# Designing a minibinder against Brucella abortus BruAb1_1472

The target is the UPF0260 protein BruAb1_1472 from Brucella abortus biovar 1: MTDKPFWQTKNLNQLTRSEWESLCDGCGQCCLHKLQDEDTDEIYWTSVACTLLNPETCQCRDYPNRKKTVPDCIFLTPEIVDEVDWLPVTCAYRLVAEGSDLYWWHPLVSGSPETVHEAGISVRGKVTAFDHDMQDDDDYLDHMVTPDKIAR

The starting design is an 84-residue minibinder: SRFARLSEAVERVIARQARDEEEARLARAVLEAAARDGLEVLDVARVGDYWRVRLRRRDGEEAHAVVMQDGDRLRLRIQRILAR

Structure prediction before any mutation:
């Protein structure tokens, strides 16, 4: 019998709910708004966060009920992971779907929820506004950033 | 419109906010080209290394764009805001 962890032996469809939820590295990147170029479909990230994001912990303030407050919140499933072009290259769901191992800073590997922040992967210290602060769509364009500044 | 031009208000913002006369000239040229293509330039503001631009399409719907460096020229890029 192997003693390998579940993220090395299971694909996303095989995870229990508890395993699925533990796979999130807590980076907070998916809770930032994105822009998409109308002509090229290129994705630009913003530093504008969902109203529910805690910018210190990089966790959702009301995860169980998030769809009630934020109806358009992305709900990751095994089927959607491959379809979401903007998922960070570091996202654990993307890594497991690709058959890759988790990074050293992932809480499941390090044993600490702080390593994702210490490694510079999370959005801690990188949020400049919340979507409840936007008065019109033009305001999002004040906060455009490159993906590598977010996913570093 | 073949000869559409920018409003005086937009021209004043470009003159005030550009880093130098060359950037002002390039930004004006890009926005004037958009106006000739039927995109009414409603508002501009400089944001760091790029310009935020509010446009109106021929059908009256607003659009939101950035004007940013692409090699040695500026380019207008209309943006959609995606769900998070």
């Amino acid at each position: 019998m192997t003693d390998k962890p579940f993220w090395q032996t299971k694909n996303l469809n095989q995870l229990t709910r508890s395993e699925w939820e533990s796979l999130c590295d807590g980076c907070g990147q998916c809770c930032l708004h994105k822009l998409q170029d109308e002509d090229t479909d290129e994705i630009y990230w913003t530093s504008v966060a969902c109203t529910l994001l805690n910018p210190e912990t990089c966790q959702c303030r009301d995860y169980p009920n998030r769809k009630k407050t934020v109806p358009d919140c992305i709900f990751l499933t095994p089927e959607i992971v491959d379809e979401v072009d903007w998922l960070p290259v570091t996202c654990a769901y993307r890594l497991v779907a690709e058959g890759s191992d988790l990074y050293w800073w992932h809480p499941l590997v390090s044993g600490s929820p702080e390593t994702v922040h210490e490694a510079g992967i999370s959005v801690r210290g990188k949020v400049t506004a919340f979507d409840h602060d936007m008065q019109d769509d033009d305001d999002y364009l004040d906060h455009m950033v490159t993906p590598d500044k977010i996913a570093r | 419109s073949r000869f559409a031009r920018l409003s005086e208000a937009v021209e004043r913002v470009i003159a005030r906010q550009a880093r130098d006369e060359e950037e002002a000239r390039l930004a004006r040229a890009v926005l004037e080209a958009a106006a000739r293509d039927g995109l009414e330039v409603l508002d501009v503001a400089r944001v760091g290394d790029y310009w935020r631009v509010r446009l109106r399409r021929r059908d009256g719907e607003e659009a939101h764009a950035v004007v940013m460096q692409d090699g040695d020229r500026l380019r207008l890029r209309i943006q959609r805001i995606l769900a998070r």

The site combines a target strand, K34 to D37, with an acidic helical region carrying D137, D138 and D142. Target residues L35, Y44, Y140, L141 and M144 supply hydrophobic surface. The binder's fourth strand pairs with the target strand through backbone hydrogen bonds, while its second and third strands face the helical region.

All structures and binding outcomes here are computational estimates, and none has been measured. Each trial changes the parent sequence, meaning the best design so far.

## The hydrophobic patch around target L35 and L141

Trial 1 makes Q79W in the binder's fourth strand, where glutamine rests against target L35. The change is predicted to weaken affinity and is dropped. Tryptophan reaches target L35, Q36, D37, Y44 and M144, but binder R52 and R54 each lose a salt bridge. The large ring may gain its contacts by shifting the rest of the sheet.

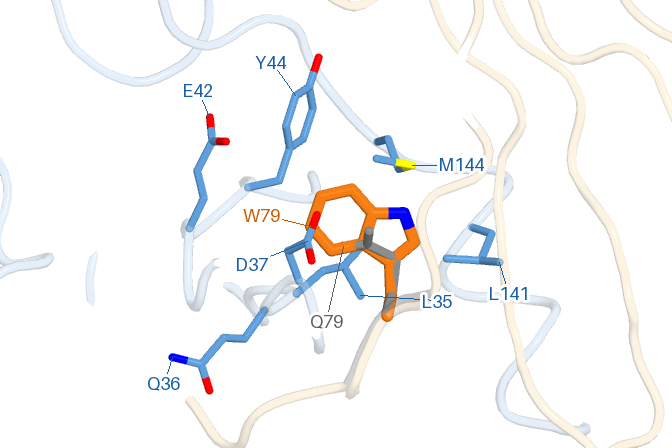
Q79W is shown with the old side chain in gray, the new one in orange, and target residues including L35, Y44 and M144 in blue. These views use one predicted model apiece and draw its polar contacts as dashes; the discussion ignores those that don't recur across predictions.

Trial 2 makes V66F in the third strand, where valine touches target L141 and M144. The model suggests a more potent binder, and this becomes the parent sequence. Phenylalanine keeps both contacts and adds target L35, probably filling the hydrophobic space more completely.

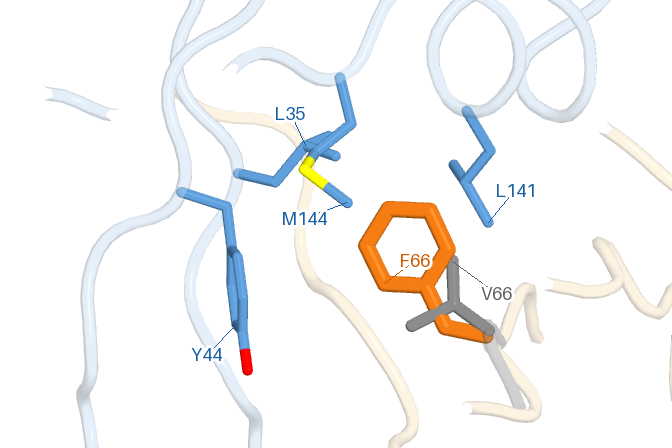
V66F is shown with target L35, Y44, L141 and M144.

Trial 3 makes I81L in the fourth strand, where isoleucine lies against target L35, D137 and Y140. Binding is expected to be poorer, so isoleucine stays. Leucine retains only Y140, and binder F66 loses contact with target L35 and L141. Moving the side chain's branch point seems to loosen the surrounding packing in this background.

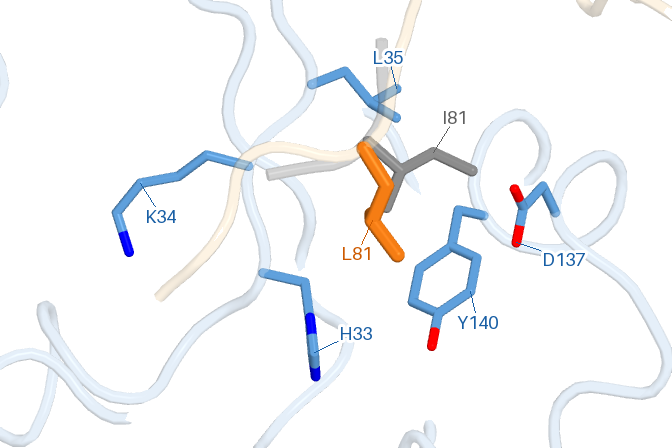
I81L is shown with target L35, D137 and Y140.

Trial 4 makes Q79W with F66 now present and the glutamine touching target L35 and Y44. The change weakens predicted affinity and is discarded. The ring now meets target L35, D137, D138 and L141, while binder R52 loses its salt bridge to target D142. In both backgrounds, tryptophan appears to crowd the interface at the expense of charge pairing.

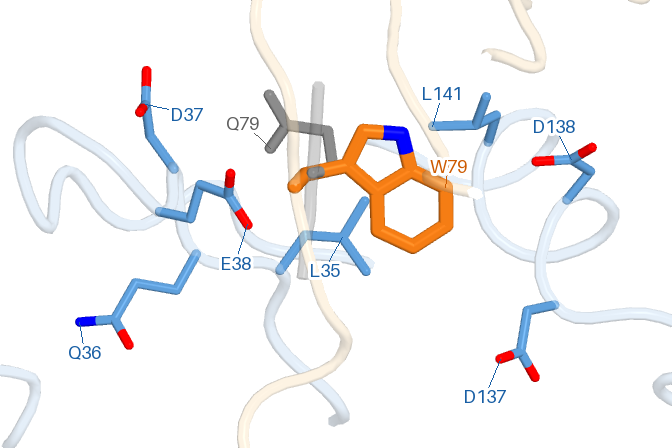
Q79W is shown with target L35, D137, D138 and L141.

Trial 5 makes Q79V, replacing the same glutamine beside target L35 and Y44. The binder is predicted to become more potent, and V66F/Q79V is the new parent sequence. Valine contacts target L35, Q36 and L141, although binder F66 gives up L35 and L141. A compact, nonpolar, β-branched residue plausibly suits both the strand and the patch.

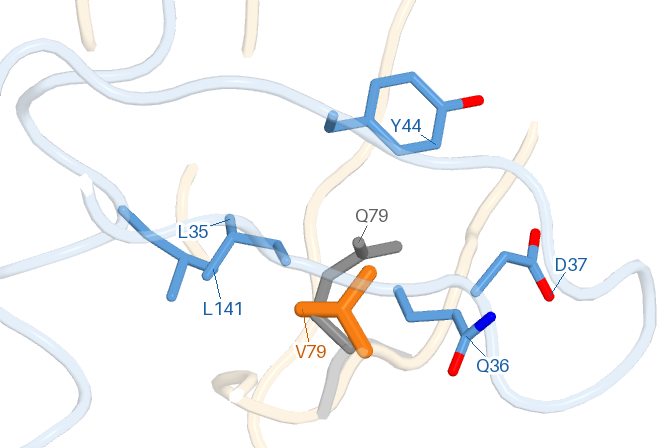
Q79V is shown with target L35, Q36, Y44 and L141.

Trial 6 makes A65W in the third strand, where alanine only grazes target L141. Binding is expected to be far poorer, and the change is rejected. No reliable model of the complex emerges, so there are no new contacts to read. Because side chains alternate along a strand and binder H64 and F66 face the target, tryptophan may point inward and disrupt the binder's own core.

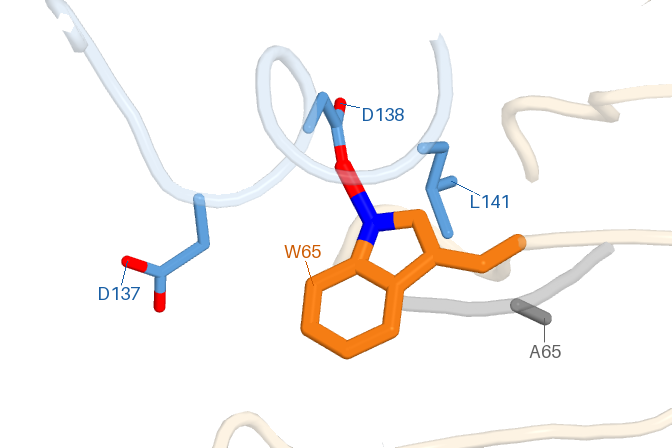
A65W is shown with target D137, D138 and L141.

## The paired strand and its tail

Trial 7 makes R84K at the binder's C terminus. Arginine touches target H33, C50 and V70, forms salt bridges with D72 and D131, and makes a backbone hydrogen bond with I74. Predicted affinity is essentially unchanged, and arginine stays. Lysine loses the bonds to target D72 and I74 but keeps the other contacts and adds C31, which may compensate.

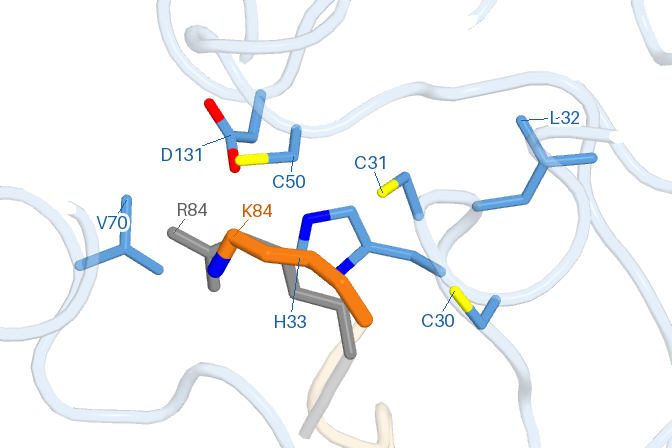
R84K is shown with target C31, H33, C50, V70 and D131.

Trial 8 makes L82S in the tail, where leucine lies against target K34 and Q36 and pairs with the K34 backbone. The variant is modelled as about equally potent and is not adopted. Serine loses Q36 but preserves the pairing, while binder A83 gains a backbone bond to target K34 and contact with W86. The main chain probably matters more here than the side chain.

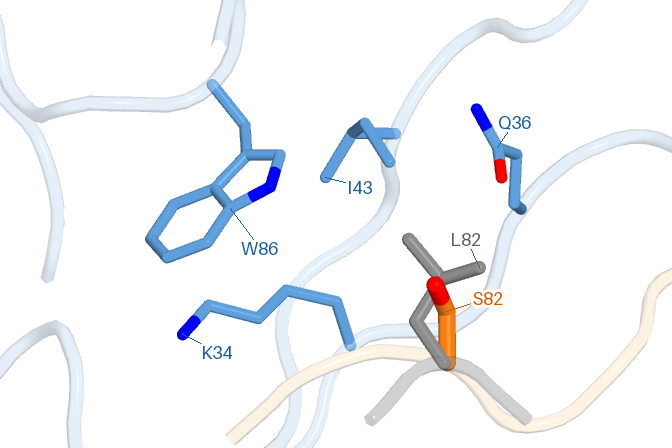
L82S is shown with target K34, Q36, I43 and W86.

Trial 9 makes I78V in the fourth strand, where isoleucine touches target E38 and shares a backbone hydrogen bond with it. Binding is expected to be comparable, so the parent sequence stands. Valine keeps both interactions, suggesting that the extra carbon contributes little.

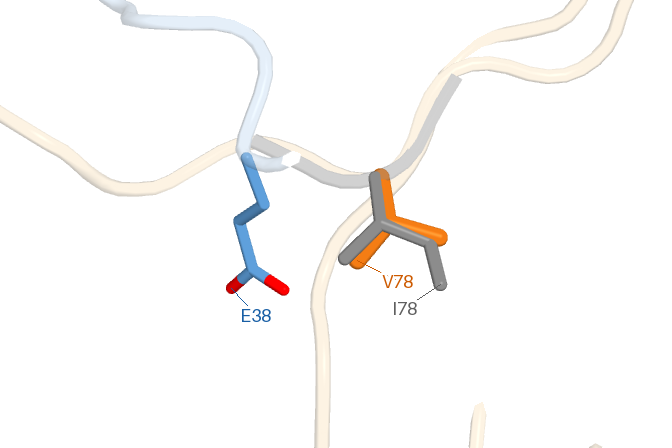
I78V is shown with target E38.

Trial 10 makes I81L with V79 in place and the isoleucine still touching target L35, D137 and Y140. The change slightly improves predicted affinity and is carried forward. Leucine now holds both L35 and Y140, and binder F66 regains target L141. The parent sequences of trials 3 and 10 differ only at position 79, so the neighboring valine probably allows leucine to settle against the patch.

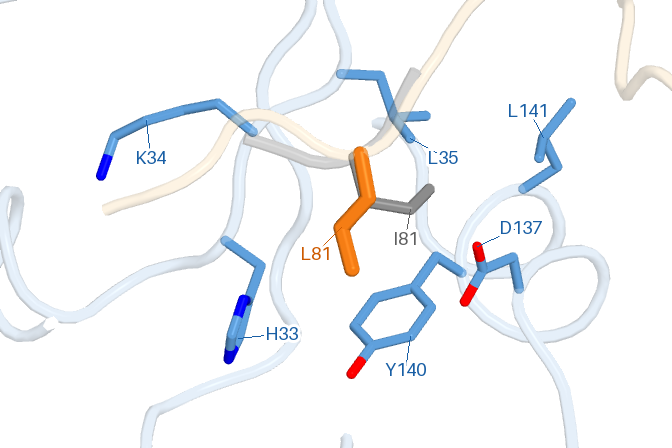
I81L is shown with target L35, D137, Y140 and L141.

## The rim along the target's helical region

Trial 11 makes V47R in the first strand, where valine contacts target D142. The prediction is that the binder probably becomes less potent, and valine is retained. Arginine forms a salt bridge with D142, but binder R54 loses its bridge to target D136 and its packing against D138. The new charge pair may come at the cost of an established one.

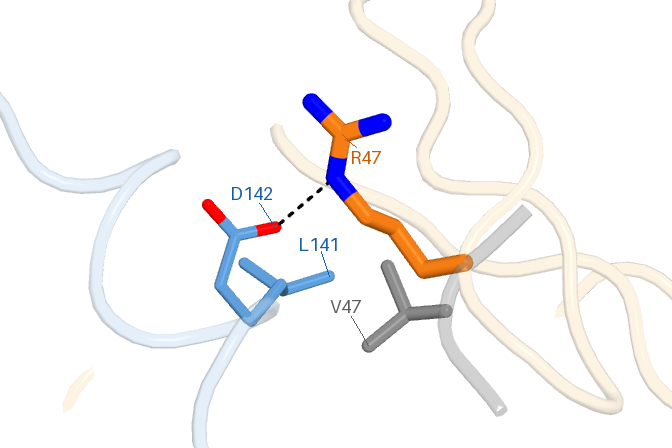
V47R is shown with target L141 and D142.

Trial 12 makes Y50F in the second strand, where tyrosine rests on target M144 and hydrogen bonds to the backbone of L141 and M144. Computed binding is comparable, and tyrosine stays. Phenylalanine loses the hydrogen bonds but keeps the M144 packing, which suggests that the hydroxyl brings little net benefit.

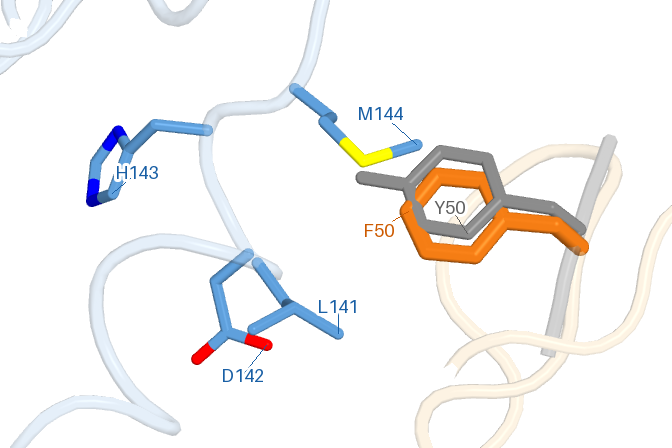
Y50F is shown with target L141, D142, H143 and M144.

Trial 13 makes Y50H, replacing the same tyrosine beside target L141 and M144. The change leaves predicted affinity about as it is and is not kept. Histidine touches M144 and bonds to the L141 backbone. All three rings reach M144, which may explain their similar performance.

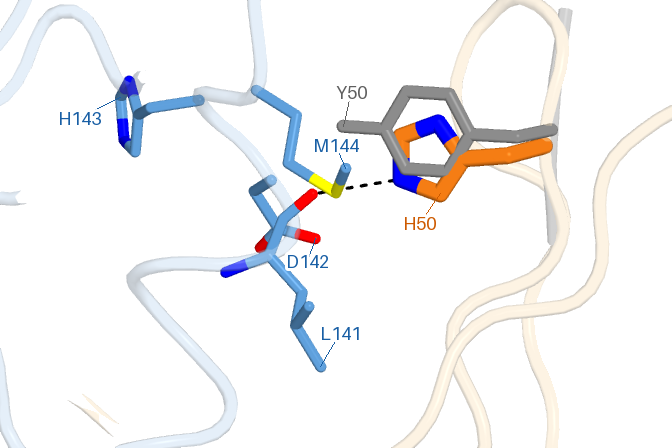
Y50H is shown with target L141, D142, H143 and M144.

Trial 14 makes L81Q in the fourth strand, where leucine contacts target L35 and Y140. The variant is predicted to be about equally potent, so leucine remains. Glutamine keeps Y140, loses L35, and hydrogen bonds to target H33 and D137. This position seems to border polar surface, where hydrogen bonds can offset lost packing.

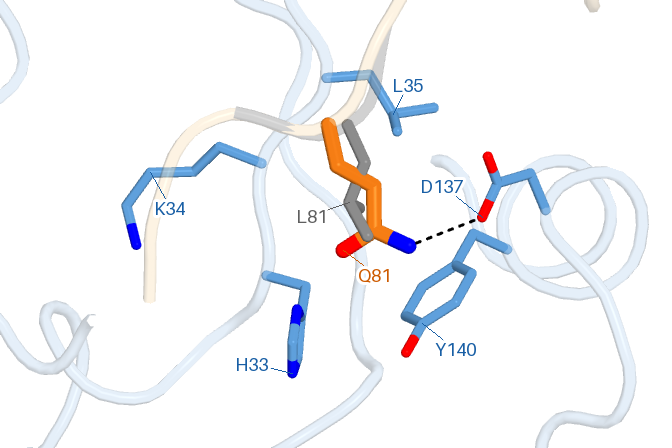
L81Q is shown with target H33, L35, D137 and Y140.

## The whole interface

The best design is V66F/Q79V/I81L, which has a confidently modelled interface and is predicted to bind far better than the starting design.

Its sequence is: SRFARLSEAVERVIARQARDEEEARLARAVLEAAARDGLEVLDVARVGDYWRVRLRRRDGEEAHAFVMQDGDRLRLRIVRLLAR

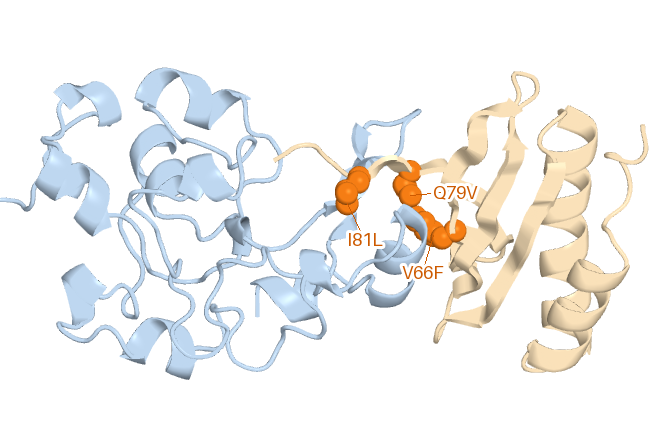
The final complex is shown with the target in pale blue, the binder in pale orange, and the V66F/Q79V/I81L side chains as orange spheres.

The predictions favor a binder that pairs its backbone at positions 78, 80 and 82 with target E38, Q36 and K34, and covers the adjacent hydrophobic patch with well-fitted side chains. Of those tried, phenylalanine suits binder position 66 and compact valine suits 79. With that valine present, position 81 slightly prefers leucine to isoleucine and also accepts glutamine.

Around this center, binder arginines 52, 54, 57, 77, 80 and 84 meet the target's acidic residues. The models tolerate lysine at binder position 84, phenylalanine or histidine at 50, valine at 78 and serine at 82. They disfavor tryptophan at 79 and especially at 65, leucine at 81 while 79 is glutamine, and probably arginine at 47. Any added contact should be weighed against the packing and salt bridges it displaces.